# Shaping a minibinder against a putative acetyltransferase

The binder covers a surface of helices, strand edges and connecting loops on a putative acetyltransferase from Pseudomonadota. It begins as a 70-residue miniprotein, laying an extended segment and two helices against that surface.

Target: MNIRKAQAEDHQALLSIWEQSVRASHNFLSEQDIQSLLPVVRDQALSNLEVWVLCGEALEPIGFMGFDNNKLEALFISPSRFRQGGGKLMLKYARKLKGALQVDVNEQNPRAVAFYLSNGFVVTGRSPTDSQGLPFPLLHLHEISRHEQLTRTI

Starting binder: MRRSFSFAAFTPPDFDDEGFAEAAERLGEMARDIYHHHHGRNREARELYESLRRLARVLLELAEEYRRRQ

Folding the sequences together gives this model.
């Protein structure tokens, strides 16, 4: 697996990865919710975020991540490539690019919460709704710095 | 209607029951730290505390579910 910056010709594949991943992982979302998000991902996220692509051995896209500065706004892996270390590899690369990261994770997605907790993130806050006011609570996570880790040693 | 990218950061973890149990333990530690700093007096802190406790229980249940499949 290797990581590269996204190009415009990747966008259709990345949108497909997003849709498949969300359907496999966000069971609390209705079909209408997913369809409402699809144009936001297509027209705003992929165009406006700093997007990096995870590629398989045949150089095919198998995942992607998107940044707004040090906030990780998107990280998605193709369901056929889950549990192969791609998420950890992407976080390692993201830390190299951006330093300590911030991320929001749905409280209703405990597997994703566990993923970030296992990768050096801590929970710093909670919103009872998403930014649209819908009942999808978010946990706010920050990757703790090397300095903060050393000062928190008991 | 605009939605946040609250779904932005997902991949399933590569670990099983021990990894879920460890994550639950970390949530418990965070909850105790919040309680000690705020003494249950701040509404937002109390709601976060309760959320982390609930989530820790869910992660322990996931750990048990994985163990039963093994």
């Amino acid at each position: 697996m290797n990581i590269r910056k996204a190009q415009a010709e990747d966008h259709q594949a990345l949108l497909s990865i997003w849709e498949q991943s969300v359907r496999a992982s966000h069971n609390f979302l209705s079909e209408q919710d997913i369809q409402s998000l699809l144009p936001v991902v297509r027209d705003q996220a992929l165009s406006n975020l700093e997007v990096w692509v995870l590629c398989g051995e045949a150089l095919e896209p198998i995942g992607f991540m998107g940044f707004d500065n040090n906030k990780l706004e998107a990280l998605f892996i193709s369901p056929s490539r889950f549990r192969q270390g791609g998420g950890k590899l992407m976080l390692k690369y993201a830390r190299k690019l951006k330093g300590a990261l911030q991320v929001d994770v749905n409280e209703q997605n405990p597997r994703a919460v566990a993923f970030y907790l296992s990768n050096g993130f801590v929970v710093t806050g909670r919103s009872p709704t998403d930014s649209q006011g819908l009942p999808f609570p978010l946990l706010h996570l920050h990757e703790i710095s090397r300095h903060e880790q050393l000062t928190r040693t008991i | 209607m605009r939605r946040s990218f609250s779904f932005a950061a997902f991949t399933p973890p590569d670990f099983d029951d021990e990894g879920f149990a460890e994550a639950a333990e970390r949530l418990g530690e965070m909850a105790r730290d919040i309680y000690h700093h705020h003494h249950g007096r701040n509404r937002e802190a109390r709601e976060l505390y309760e959320s982390l406790r609930r989530l820790a229980r869910v992660l322990l249940e996931l750990a048990e579910e994985y163990r039963r499949r093994q």

Every structure and outcome here is a computed prediction of the interface, and none is a laboratory measurement. Each round makes replacements in the working design, the best so far. Replaced residues belong to the binder, and the residues they contact belong to the target.

## The strand and the loop before it

Q: Binder F10 rests against target S25, H26, F82, N109, R111 and A112, and T11 against I77 and F115. What do F10→G and T11→H do?

A: The variant scores level with the working design, which stays. G10 only grazes the target, while H11 keeps threonine's partners and adds L75. Despite its many neighbours, the phenyl ring may contribute little in this pose.

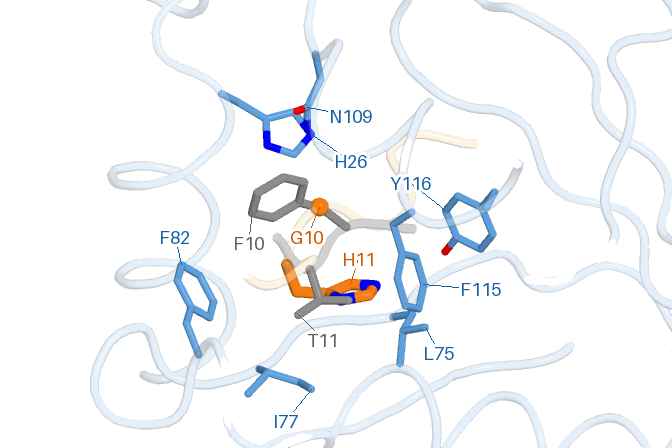
F10→G and T11→H near target H26, L75 and F115, with old side chains gray, new ones orange and target residues blue. Only one of the repeated predictions is pictured each time, with dashes for its possible hydrogen bonds; the text counts only contacts that most of the models share.

Q: R3 touches target Q132, and P12 touches F82. How do R3→F and P12→Q fare?

A: They make no real difference and are not kept. F3 finds the nonpolar V40, A45 and L49, and Q12 still lies against F82.

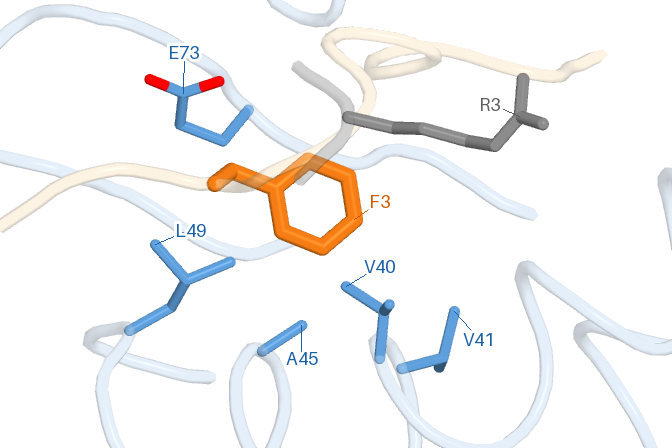
R3→F beside target V40, A45 and L49.

Q: R2 has no lasting contact, F7 and A8 brush the target, and M30 meets target V122 and V123. What follows from R2→S, F7→P, A8→G and M30→Q?

A: This design scores below the working design. Q30 adds a hydrogen bond to the V123 backbone, but P7 has no steady partner and binder A9 leaves target Y116. Proline and glycine may unsettle the loop, though no single replacement can be blamed.

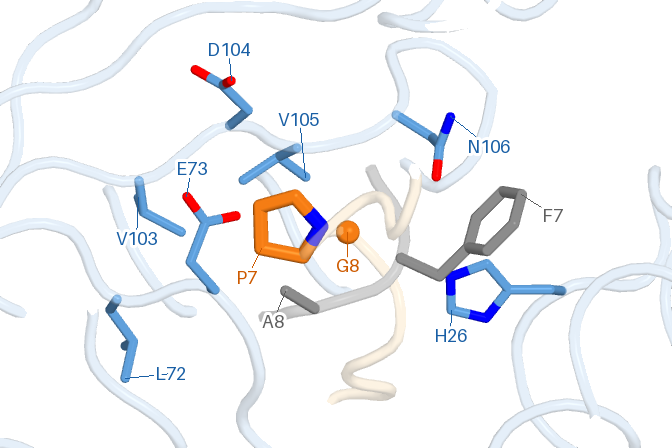
F7→P and A8→G near target H26, E73 and D104.

## The helices and the loops around the strand

Q: D14 hydrogen-bonds to the backbone of target Q84 and G85, F20 covers A114, L52 covers V123, and Y66 skims R83. What about D14→T, F20→R, L52→K and Y66→F?

A: The result falls far below the working design, and the binder cannot be placed reliably. Plausibly, putting charges against two nonpolar patches is costly, as is losing a carboxylate suited to backbone NH groups.

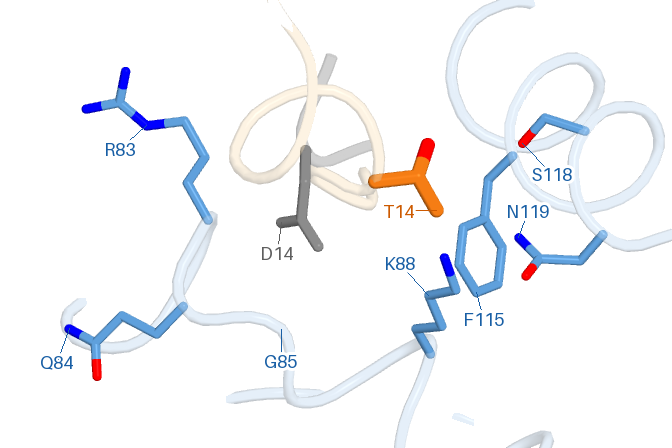
D14→T near target R83, Q84 and G85.

Q: R26 hydrogen-bonds to the backbone of target L117, L62 leans on R111, and F7 and Y66 make glancing contacts. Where do F7→Y, R26→V, L62→T and Y66→M lead?

A: They score below the working design. Y7 reaches L37, but V26 and T62 hardly meet their old partners, and M66 has none. The shorter side chains probably loosen the helices' hold.

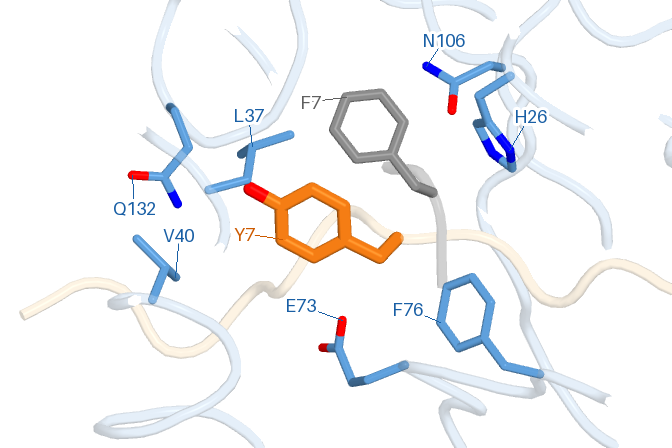
F7→Y near target H26, L37 and F76.

Q: A9 sits against target Y116, and F10 pairs its backbone with L75. What happens with A9→G and F10→G?

A: The standing is about unchanged, so the working design remains. G9 brushes several residues, and G10 makes a backbone hydrogen bond to S21. Again, this pose seems to tolerate losing the ring.

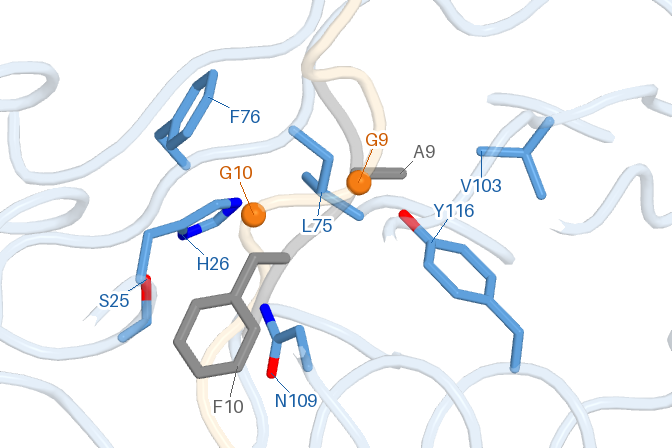
A9→G and F10→G near target S25, L75 and Y116.

Q: F5 contacts target A45, and P13 contacts R111 and F115. How do F5→Y and P13→Y compare?

A: They roughly tie with the working design and are dropped. Both tyrosines touch only lightly, Y5 at S131 and Y13 around F82, R83 and R111. The contacts do not explain why the lost packing costs so little.

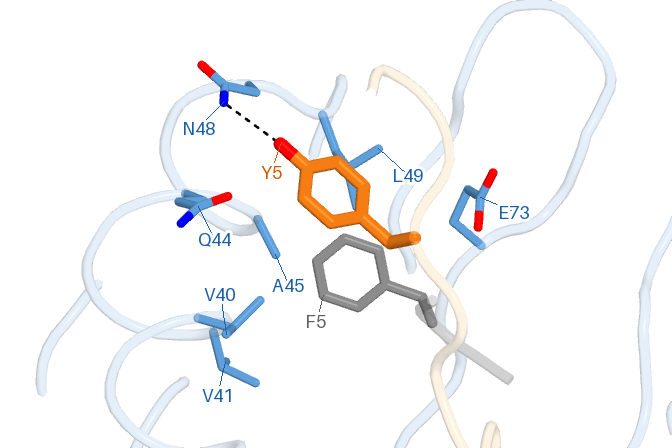
F5→Y near target V40, A45 and L49.

Q: F15 and F20 share target A114, L48 lies over G125 and R126, and L55 over P110. What comes of F15→M, F20→A, L48→V and L55→D?

A: The variant lands far below the working design. M15 moves to R83 and R111, and V48 still touches R126. A20 loses contact, binder A23 also leaves A114, and D55 sets a charge against proline. Thinner nonpolar cover on this target helix is a likely cause.

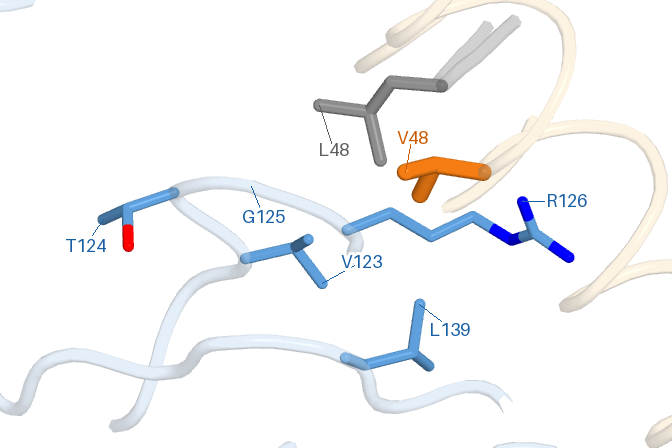
L48→V beside target V123, G125 and R126.

## The middle of the strand

Q: T11 touches target I77 and F115, and P12 touches F82. What do T11→H and P12→Q do together?

A: The pair scores above the working design and replaces it. The pose shifts, with the strand apparently sliding by two residues. H11 settles among target L72, A74, V103 and Y116, hydrogen-bonding to Y116 and to the backbone of L72 and E73. Q12 takes roughly F10's former place, bonding to S25 and N109 and pairing its backbone with L75 and I77. Binder S6 gains bonds to target K71 and D104.

Unlike proline, glutamine has a backbone NH to offer a neighbouring strand. Each replacement appeared earlier in other company without a gain, so the new alignment probably needs both.

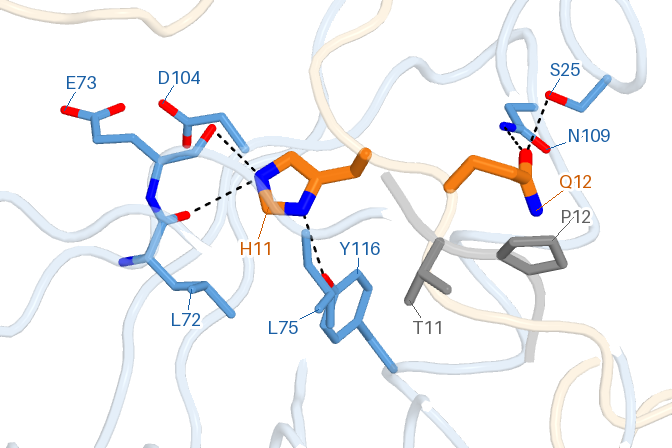
T11→H and P12→Q among target S25, L72, L75, N109 and Y116.

Q: A9 now bonds through its backbone to target W18 and N106, and Q12 to S25 and N109 through its side chain. What is the effect of A9→V and Q12→N?

A: The design scores below the working design. Neither new residue holds a steady contact. Valine may crowd its site, or asparagine, one carbon shorter than glutamine, may fall short of its partners.

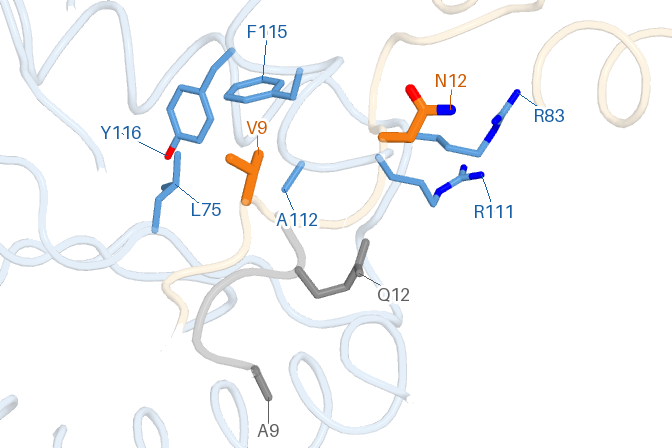
A9→V and Q12→N with target L75, R111 and F115.

Q: H11 occupies the pocket by target L72 and Y116, and L59 rests on P110. How do H11→Y and L59→F turn out?

A: They finish far below the working design. F59 spreads onto V113, A114 and L117, but Y11 lies outside the pocket, against F82, and binder S6 loses its bonds to K71 and D104. Tyrosine probably cannot reproduce histidine's fit and hydrogen bonding.

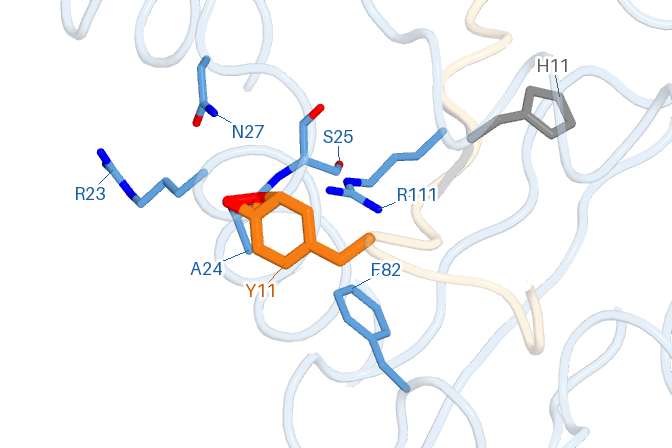
H11→Y near target S25, F82 and R111.

## The flanking loops and first helix

Q: S6 hydrogen-bonds to target K71, D104 and S131, and L27 lies on L117. What results from S6→G and L27→R?

A: This variant also scores far below the working design. G6 merely grazes D130 and S131. R27 bonds to Q149 and the L117 backbone, but binder A23 and M30 lose their packing. The missing serine hydroxyl, a disturbed helix, or both could be responsible.

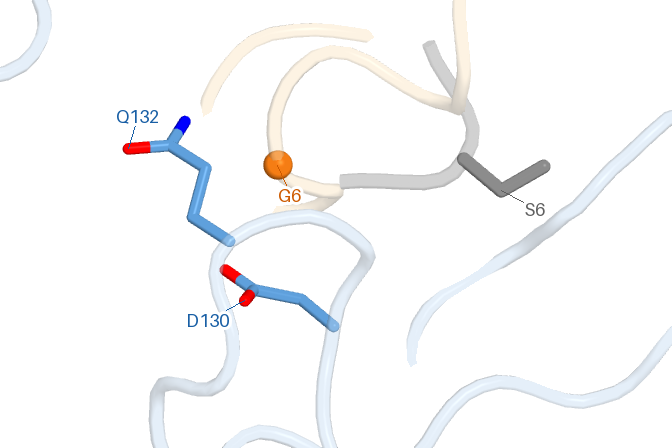
S6→G near target D130 and Q132.

Q: D14 bonds to the backbone of target R83 and G87, and R26 to that of L117; A23 faces A114, and L52 faces V123 and L139. What about D14→H, A23→W, R26→H and L52→V?

A: The score drops far below the working design's, with no dependable placement of the binder. Tryptophan may be too bulky for alanine's spot. Both rounds that lose the pose replace D14 and L52, which casts suspicion on those positions without separating them.

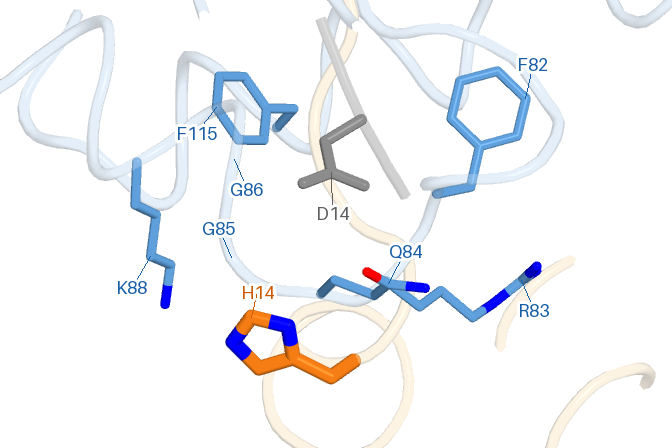
D14→H near target R83, G85 and K88.

Q: F5 lies by target Q44, A45, L49 and E73, and F7 by V40, S131 and Q132; F15 skims R111, and F20 covers R111 and A114. Where do F5→R, F7→P, F15→Y and F20→Y leave the design?

A: Above the working design, so all four are carried forward. R5 turns to the target's S127–S131 stretch, bonding to T129 and the D130 backbone. P7 keeps V40, and Y15 packs against F82, R83 and R111. Y20 still covers A114 and adds a hydrogen bond to R111. These partly polar surroundings may suit arginine and tyrosine better than phenylalanine, but the credit belongs to the group.

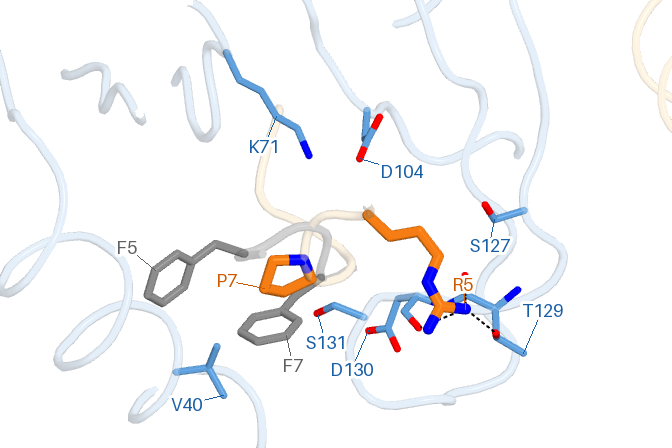
F5→R and F7→P near target V40, S127, T129 and D130.

## The strand and its neighbours

Q: P7 touches target V40, and Q12 bonds to S25 and N109. How do P7→I and Q12→H perform?

A: They come in below the working design. H12 preserves the strand pairing and the S25 bond but misses N109. I7 touches only lightly, and binder R5 loses T129. Glutamine's amide may bridge the site better, or proline may help position the loop.

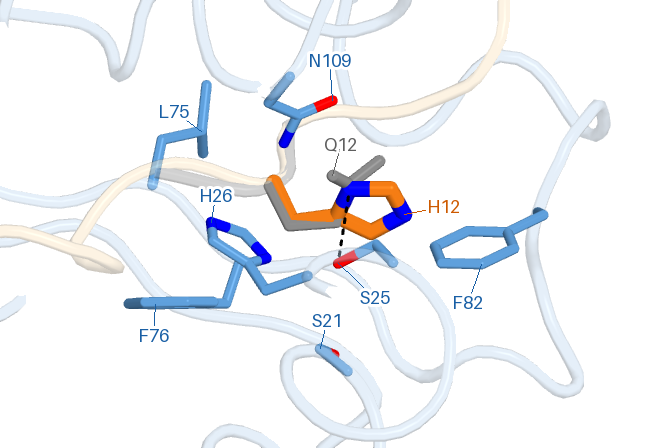
Q12→H among target S25, L75, F76 and N109.

Q: H11 sits by target L72 and Y116, D16 forms a salt bridge with K88, I34 has no steady partner, and L59 covers P110 and A114. What follows from H11→Y, D16→E, I34→V and L59→Q?

A: The design scores far below the working design. The pose shifts, Y11 again leaves the pocket, and E16 loses the salt bridge. V34 stays out of contact, while Q59 bonds to the P110 backbone. Tyrosine at 11 is the likely culprit, although both its appearances also change position 59.

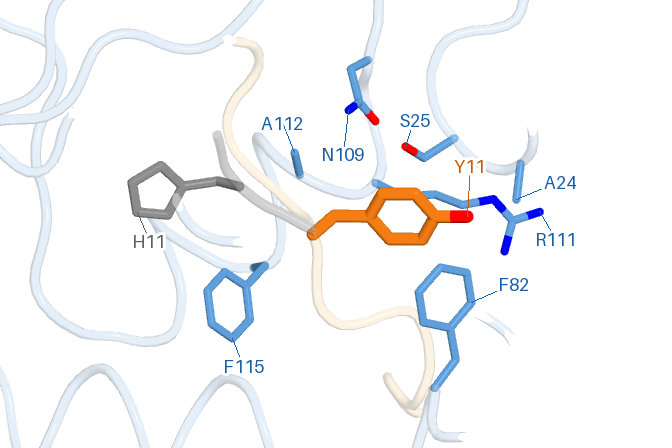
H11→Y near target N109, A112 and F115.

## The whole interface

The best design carries F5→R, F7→P, T11→H, P12→Q, F15→Y and F20→Y. It scores far above the start, and its interface is predicted with confidence.

Final binder: MRRSRSPAAFHQPDYDDEGYAEAAERLGEMARDIYHHHHGRNREARELYESLRRLARVLLELAEEYRRRQ

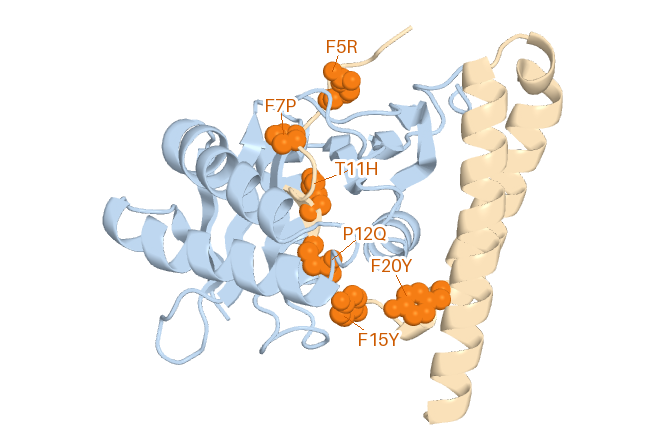
The final complex, with the target pale blue, the binder pale orange and side chains that differ from the start as orange spheres.

## What this target wants

The predictions favor a binder strand paired with target L75 and I77. It carries histidine at 11, in the pocket by L72 and Y116, and glutamine at 12, bridging S25 and N109. On either side they favor small hydrogen-bonding residues: serine at 6 for target K71 and D104, and aspartate at 14 for the backbone of R83 and G87. Arginine at 5, proline at 7 and tyrosines at 15 and 20 are supported as a set.

On the helices, the predictions favor nonpolar side chains at binder positions 23, 27, 52 and 55, over target P110, A114, L117 and V123, with arginine at 26 reaching the L117 backbone. With the caution that replacements came in groups, they argue against tyrosine at 11, asparagine or histidine at 12, removing the polar groups of S6 or D14, and putting charges on those nonpolar patches.